The binder covers a mixed surface of strands, loops and a helix on gamma-hexachlorocyclohexane dehydrochlorinase from Mycobacteriales, where exposed tryptophans and prolines lie among charged side chains. Every structure and binding effect described here is computed, not measured.

The target: METADLQDVLRRLDLLESERAVRAVKAHYMQWADEKRRLGMGELFWDDAVWEELDHGGATIPGARWVGRDAIAQMFNESPDRLSFTVHYLTNEKITVVGDTAVGRWKLLEPCTVRDETAVWQGGHYIDDFERRDGVWKISHLRLTLDFQTPYHEGWLRAPFLESAQS

The starting antibody Fv: VH: QVQLQQSGAELMKPGASVKISCKATGYSLRVYDIEWVKQRPGHGLEWIGEILLIDGKTHYNEKFKGKATFTADKSSNTAYMQLSSLTSEDSAVYYCARSMVLYGPNFAYWGQGTSVTVSS VL: DIKMTQSPSSMYASLGERVTITCKASQDISNKFNWFQQKPGKSPKTLIYRATSLADGVPSRFSGSGSGQDYSLTISSLEYEDMGIYYCLQSESKPKTFGSGTKLEIK

Computed backbone of the complex, before any changes:
Amino acid sequence: METADLQDVLRRLDLLESERAVRAVKAHYMQWADEKRRLGMGELFWDDAVWEELDHGGATIPGARWVGRDAIAQMFNESPDRLSFTVHYLTNEKITVVGDTAVGRWKLLEPCTVRDETAVWQGGHYIDDFERRDGVWKISHLRLTLDFQTPYHEGWLRAPFLESAQS
Amino acid sequence: QVQLQQSGAELMKPGASVKISCKATGYSLRVYDIEWVKQRPGHGLEWIGEILLIDGKTHYNEKFKGKATFTADKSSNTAYMQLSSLTSEDSAVYYCARSMVLYGPNFAYWGQGTSVTVSS
Amino acid sequence: DIKMTQSPSSMYASLGERVTITCKASQDISNKFNWFQQKPGKSPKTLIYRATSLADGVPSRFSGSGSGQDYSLTISSLEYEDMGIYYCLQSESKPKTFGSGTKLEIK
């Protein structure tokens, strides 16, 4: 086997293993968020990572941006008071790895309970950046966009779902 | 940007009822509360209560139960507060404010206020 | 009900001066705490939420600090436009309760 052929095989294996590692980071995020793990959520993020929610125009929802691992961990430490029950379902996965960087895209469906009072269906999508540093993959930038948010008993047909209020 | 537009000033007689509106313009993609706040001349701010716009659930400050009633119209993105059995102590400026429930700021946006005057 | 004790009730300060206003809760409110500014004839404006987070469009000379029961608002270098009344609020427990206000005047 020529040296060039072996290098190509190793490169292709690294891409596959990197995709698997990125998928595992996102799966841990979903699992730990649902389990309300206050400790450990920050370990999925680089120390300079950003977590934010965007509107459909790409601007940050006011107050929905955290910069740095510690700020993100604090956000998760506080989240169970607002979302007492969640189940995150991801679909339509696309992960693209380029060297030590990756972008992952998923659709989200999340039945949840707001403040122990209100059953809500919400859904949207993630566009997340990942980086490998010293052989370890973590989230460098998480971007959530919600497409709908509706009371469980209403659903998207009967209740207002996401509208561009400025249209 | 989100703006909250309240209905205009009201001159009322004792014993009457008044209904104040608070219409949000701009953005309504998130679960949020509409907060209602009272400010009397020479007094500070007092929380009346809140309504969660997505399903209409309400929480009232005990002091205002029976006095204030909240409703909402999701199709017009408008919240309402009705004050009943008005007395001179109900003369105040009433504000609405929008609180983001999940991760946004509490009291992120405030309406311009509605002056209610109860004449004797 | 959680009582919010705000100090001072009024104060005078010079342009460029560092100003600190305090608010004490009667029990731990876990940083569920806001600062507001109200200028004469205007509605309140949110300055700080979650005790330390600066609201959008608020100048960086404003900062919030504290935890537990004790919270502070600091203006690092007072400007003329900062005159008004400052209120604190806790939202940990219902009813949500405001401090009595601090009137800030320049001279």

Numbering is sequential along each chain. Antibody residues are labelled heavy or light, and all others are the target's. Each round mutates the parent sequence, the best design so far, and is compared with it.

## Round 1

Three heavy mutations come together: leucine 29 to threonine, tyrosine 103 to arginine and asparagine 106 to glycine. The tyrosine packs against Trp51 and Trp66, the leucine grazes the target, and the asparagine has no steady partner. Predicted affinity falls, and the parent stays. The pose is too uncertain to explain why.

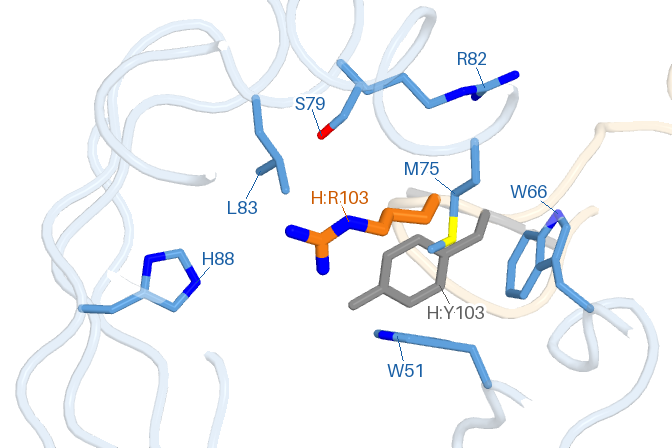
Heavy tyrosine 103 to arginine near Trp51 and Trp66, with the old side chain gray, the new one orange and target residues blue. Dashes in these pictures mark polar contacts in a single prediction; only those that persist from model to model count as bonds in the text.

## Round 2

Heavy leucine 29 goes to phenylalanine, arginine 30 to lysine and tyrosine 103 to lysine. The arginine forms a salt bridge with Glu53 and leans on Ile61. By the model, this variant is less likely to bind, and it is dropped without a reliable pose to interpret.

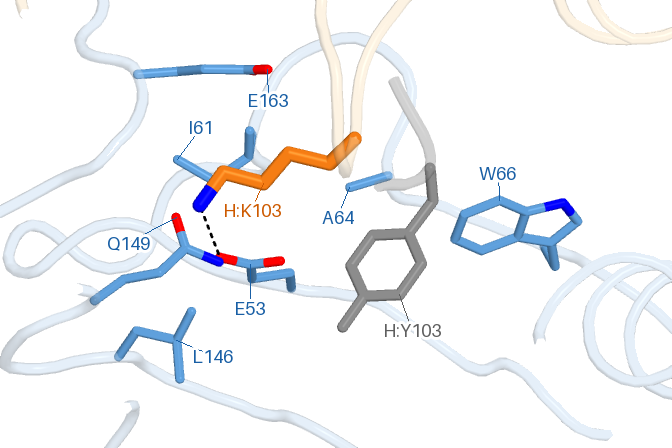
Heavy tyrosine 103 to lysine, with Glu53 and Trp66.

## Round 3

The mutations are heavy aspartate 33 to tryptophan, leucine 52 to phenylalanine and leucine 102 to glutamine. The old residues respectively pair with Arg115, pack on Thr118, and contact Arg82 and Leu83. The set is expected to hurt and is discarded. Losing a salt bridge could matter, but the binder's placement is unclear.

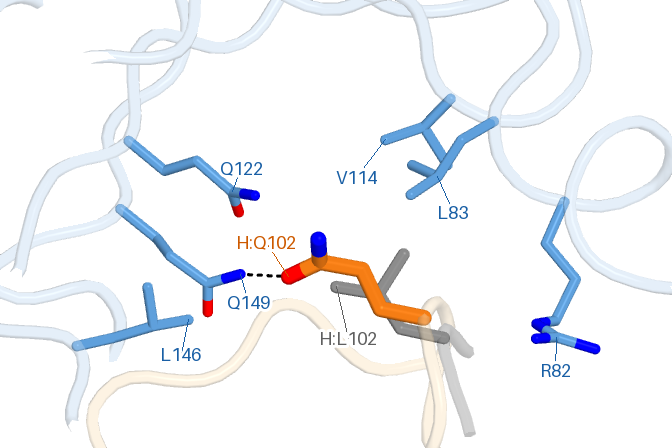
Heavy leucine 102 to glutamine, with Arg82 and Leu83.

## Round 4

Heavy leucine 29 to tryptophan accompanies heavy tyrosine 103 to arginine, changing a marginal contact and the ring against Trp51 and Trp66. Predicted affinity holds about level, so the parent remains. The arginine keeps both tryptophan contacts and bridges to Glu53. However, heavy Trp29 finds no steady partner and heavy Pro105 leaves Pro62, possibly offsetting any gain.

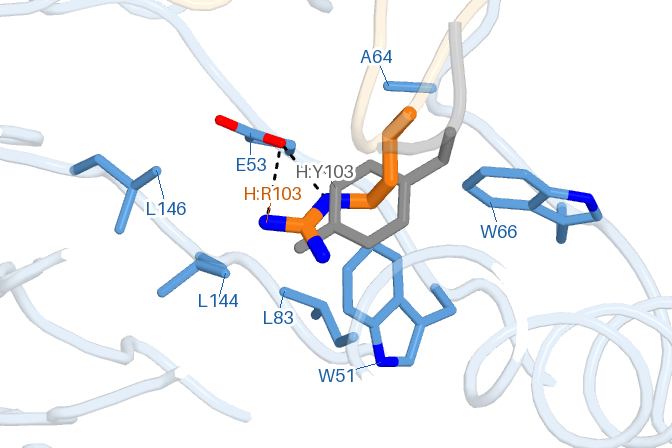
Heavy tyrosine 103 to arginine among Trp51, Glu53 and Trp66.

## Round 5

Aromatics enter the heavy chain: leucine 29 to phenylalanine, arginine 30 to tyrosine and isoleucine 54 to phenylalanine. The arginine pairs with Glu53, and the isoleucine rests on Gln149, Thr150 and Pro151. Predicted affinity decreases, leaving the parent in place. No dependable pose reveals the cause.

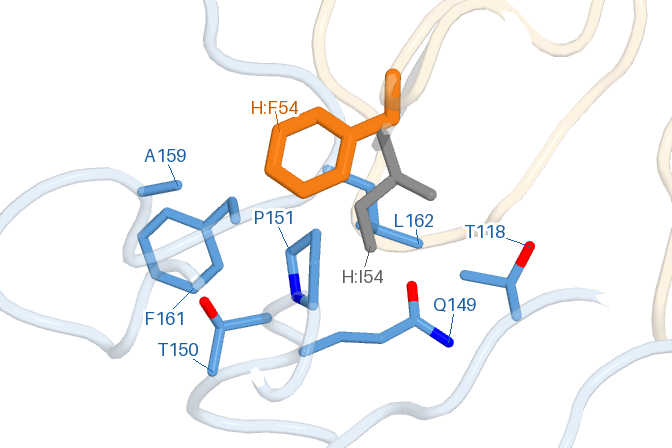
Heavy isoleucine 54 to phenylalanine beside Gln149, Thr150 and Pro151.

## Round 6

Heavy serine 28 changes to threonine, methionine 100 to asparagine and proline 105 to valine. Only the proline has steady contacts, with Pro62 and Gly63. Predicted affinity rises sharply, and all three carry forward.

The valine packs on Gly63, while the other two just brush the target. Elsewhere, heavy Val31 gains Val114, and heavy Tyr103 packs against and hydrogen-bonds to Glu53. The loops may be settling into a better fit, though no single mutation can take the credit.

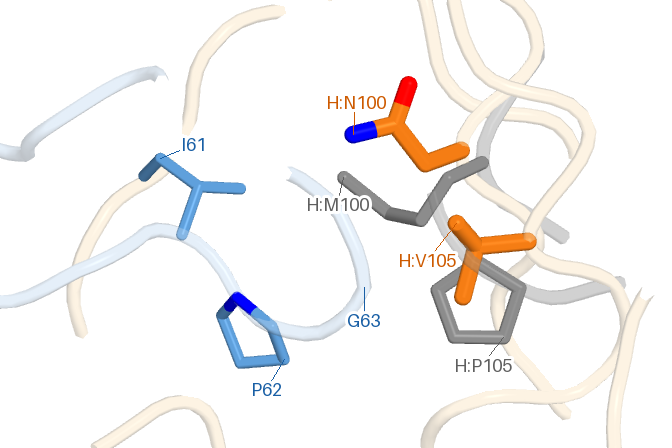
Heavy proline 105 to valine and methionine 100 to asparagine, with Ile61, Pro62 and Gly63.

## Round 7

Next come heavy glycine 26 to proline, leucine 29 to threonine and tyrosine 103 to arginine. The glycine grazes Glu163, the leucine now packs on Leu146 and Gln149, and the tyrosine touches Trp51, Glu53, Ala64 and Trp66. The model finds this variant more likely to bind, making it the new parent.

Heavy Thr29 packs on Ala159 and hydrogen-bonds to the backbones of Phe161 and Leu162; the proline has no steady contact. Heavy Arg103 bridges to Glu53 while retaining the tryptophans, and heavy Arg30 adds a bridge to Glu163. Arginine's flat, charged tip plausibly suits aromatic rings beside an acid, although rounds 1 and 4 show it is no guarantee.

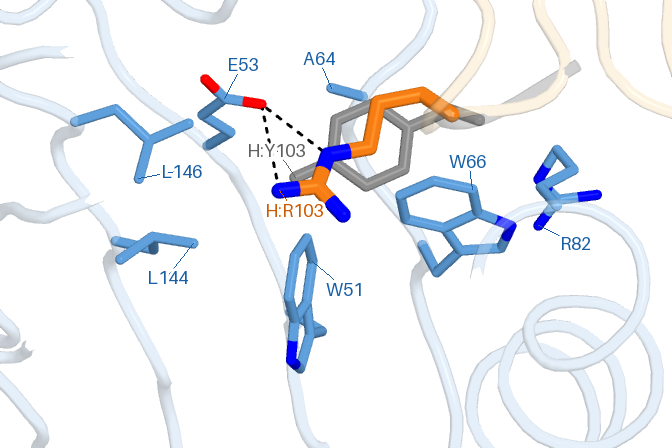
Heavy tyrosine 103 to arginine, with Trp51, Glu53, Ala64 and Trp66.

## Round 8

This round combines heavy arginine 30 to tyrosine, heavy lysine 57 to histidine and light arginine 50 to tryptophan. These residues respectively bridge to Glu53 and Glu163, contact Glu117, and touch Gly63 and Trp66. Predicted affinity falls, so none is kept. The histidine still holds Glu117, but the tyrosine makes only a backbone hydrogen bond to Gln149, and the tryptophan loses the bond to Gly63. The missing salt bridges are a likely cost.

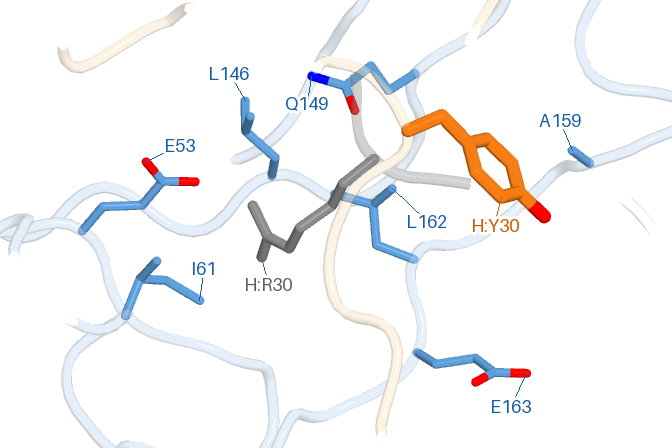
Heavy arginine 30 to tyrosine, with Glu53, Gln149 and Glu163.

## Round 9

Heavy tyrosine 27 to phenylalanine and light aspartate 56 to tryptophan alter glancing contacts, while heavy glutamate 50 to leucine replaces a salt-bridge partner of Arg115. Expected binding is essentially unchanged, and the parent stands. None of the new residues grips the target, which suggests this bridge is dispensable.

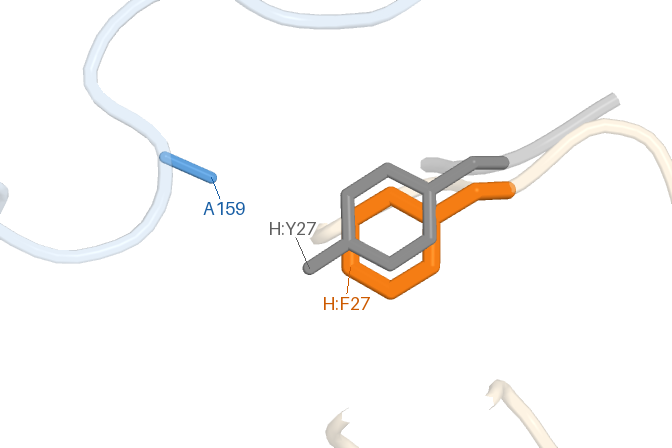
Heavy tyrosine 27 to phenylalanine near Ala159.

## Round 10

Heavy glutamate 50, paired with Arg115, goes to serine, and heavy asparagine 106, without a steady partner, goes to glycine. Predicted affinity increases, and both join the parent.

Neither new residue holds the target. Light Lys94 no longer sits near Arg115, perhaps easing repulsion, while heavy Asp33 keeps its bridge. All of round 1's mutations are now in the parent, so their effect appears to depend on the surrounding sequence.

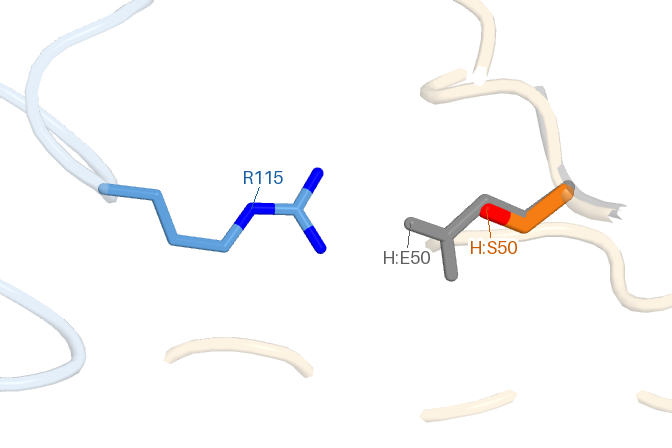
Heavy glutamate 50 to serine beside Arg115.

## Round 11

The mutations are heavy arginine 30 to proline, heavy phenylalanine 107 to leucine and light alanine 55 to methionine. Only the arginine engages the target, at Glu53, Glu163, Ile61 and Leu162. The combination is expected to hurt and is set aside. Proline merely skims Gln149, and as in round 8, the lost charge pairing is the probable reason.

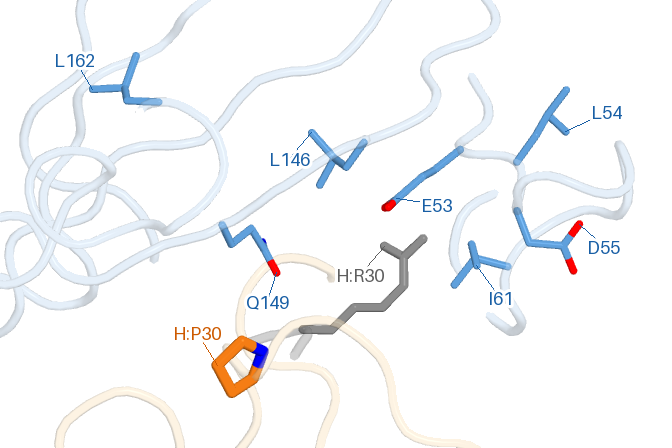
Heavy arginine 30 to proline, with Glu53, Ile61 and Gln149.

## Round 12

Heavy tyrosine 27 becomes isoleucine, leucine 52 serine and glycine 104 threonine. The leucine packs on Thr118, and the others touch the target lightly. Predicted affinity falls steeply, and the parent is retained. Yet the new residues respectively reach Pro160, Arg115 and Arg82, the last two through hydrogen bonds. Lost packing or reduced loop flexibility might outweigh these, but the contacts don't settle it.

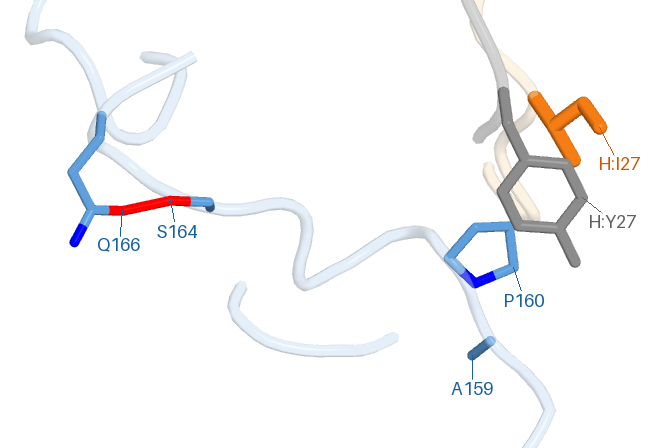
Heavy tyrosine 27 to isoleucine near Ala159 and Pro160.

## Round 13

Heavy threonine 28 to asparagine joins heavy valine 101 to phenylalanine and light serine 30 to threonine. The old residues respectively hydrogen-bond to Leu162's backbone, pack on Arg115 and graze Glu78. Binding is less likely, by the model, so the variant is dropped. The phenylalanine adds Arg82 and Val114, but the bond to Leu162 disappears, heavy Val31 leaves Val114 and heavy Leu52 leaves Thr118. The larger ring may displace neighboring loops.

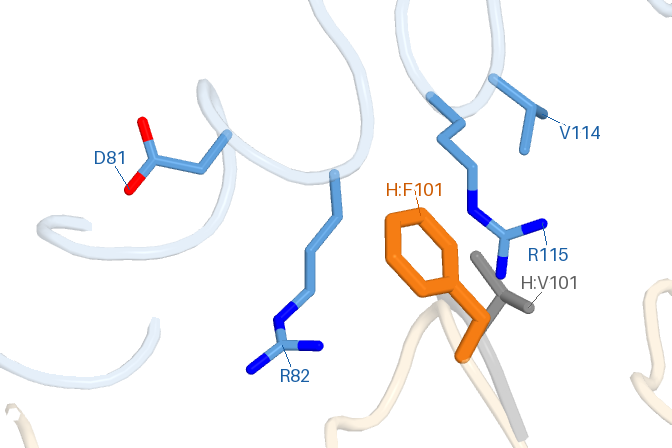
Heavy valine 101 to phenylalanine among Arg82, Val114 and Arg115.

## Round 14

Heavy isoleucine 54, resting on Thr150 and Pro151, changes to leucine. Light arginine 50, bonded to Gly63's backbone and packed on Trp66, changes to asparagine. Predicted affinity decreases, and neither is adopted. The leucine keeps only Pro151, the asparagine seems too short to reach its partners, and light Lys32 loses its bridge to Asp81.

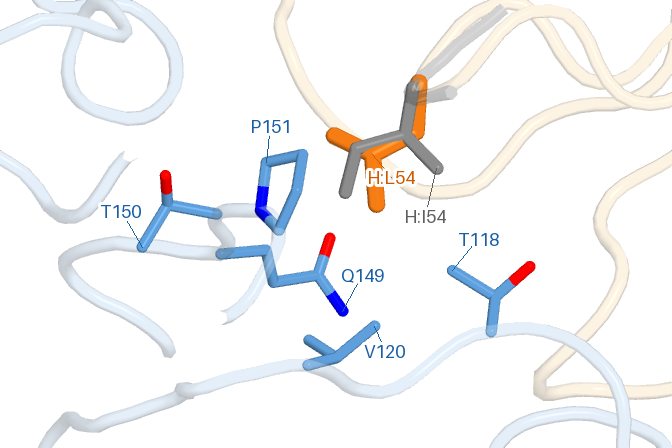
Heavy isoleucine 54 to leucine, with Thr150 and Pro151.

## Round 15

Heavy arginine 103 to phenylalanine comes with heavy valine 105 to leucine. The arginine spans Trp51, Ala64, Trp66 and Glu53, and the valine sits on Gly63. The pair is expected to hurt badly and is rejected. Packing survives at both positions, pointing to the lost Glu53 salt bridge, though leucine's bulk may contribute.

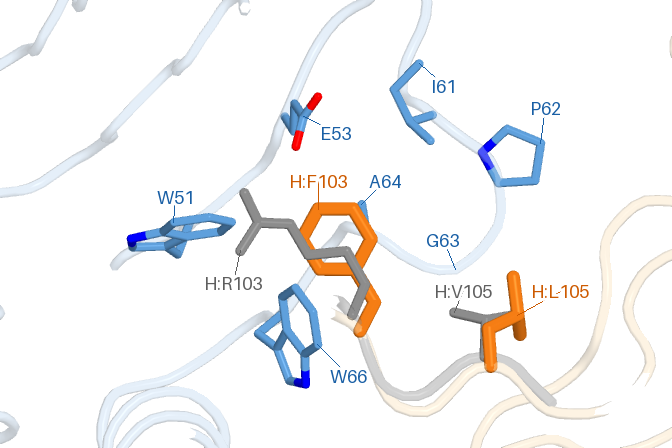
Heavy arginine 103 to phenylalanine and valine 105 to leucine, with Trp51, Glu53, Gly63 and Trp66.

## Round 16

Heavy threonine 29 goes to isoleucine, isoleucine 54 to leucine and arginine 103 to serine. They start out contacting Ala159 and Leu162, Thr150 and Pro151, and the tryptophan patch with Glu53, respectively. Predicted affinity falls a long way, and the parent stays. The leucine preserves its packing, but serine keeps only Trp66, and heavy position 29 loses its backbone bond to Leu162. Both losses probably count.

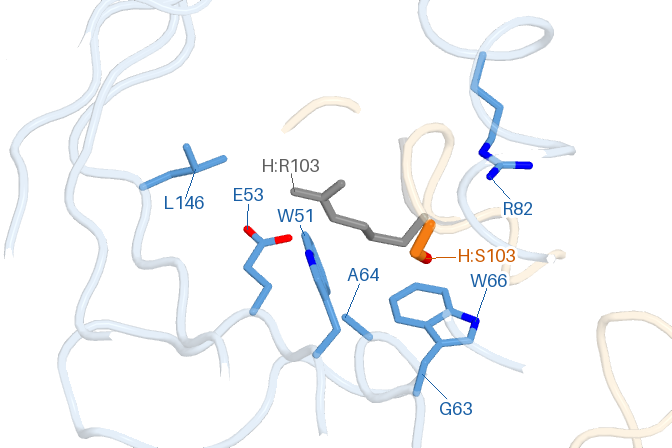
Heavy arginine 103 to serine, with Trp51, Glu53 and Trp66.

## What the target wants

The best design comes from round 10 and carries the mutations of rounds 6, 7 and 10. Its modelled interface is confident, and its predicted affinity is far above the start's.

Its sequence: VH: QVQLQQSGAELMKPGASVKISCKATPYTTRVYDIEWVKQRPGHGLEWIGSILLIDGKTHYNEKFKGKATFTADKSSNTAYMQLSSLTSEDSAVYYCARSNVLRGVGFAYWGQGTSVTVSS VL: DIKMTQSPSSMYASLGERVTITCKASQDISNKFNWFQQKPGKSPKTLIYRATSLADGVPSRFSGSGSGQDYSLTISSLEYEDMGIYYCLQSESKPKTFGSGTKLEIK

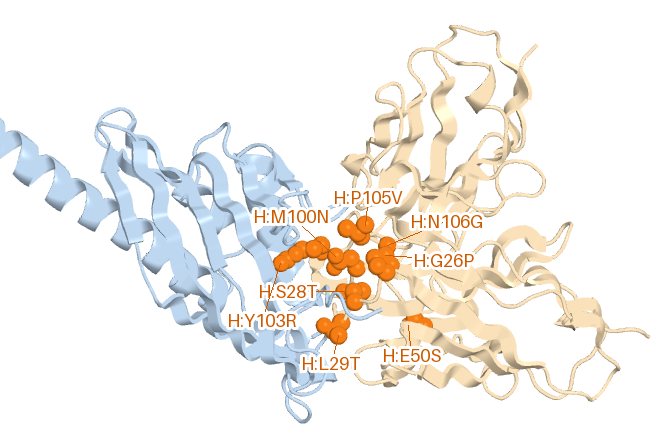
The final complex, with the target pale blue, the binder pale orange and side chains that differ from the start as orange spheres.

The predictions favor long, positive side chains around Glu53: heavy Arg103 lying against Trp51 and Trp66, and heavy Arg30 also reaching Glu163. Light Arg50 adds contacts with Trp66 and Gly63, and light Lys32 pairs with Asp81. For Arg115, heavy Asp33 appears to be acid enough, leaving heavy position 50 free to be small and neutral.

Threonines at heavy 28 and 29 suit the exposed backbone around Leu162. Modest aliphatic residues supply the packing: heavy Val31 on Val114, heavy Leu52 on Thr118, heavy Ile54 on Thr150 and Pro151, and heavy Val105 on Gly63.

Because mutations came in groups, these preferences are inferences. The predictions argue against removing the three interface arginines, shrinking heavy Leu52, or adding bulky rings at heavy 54 or 101.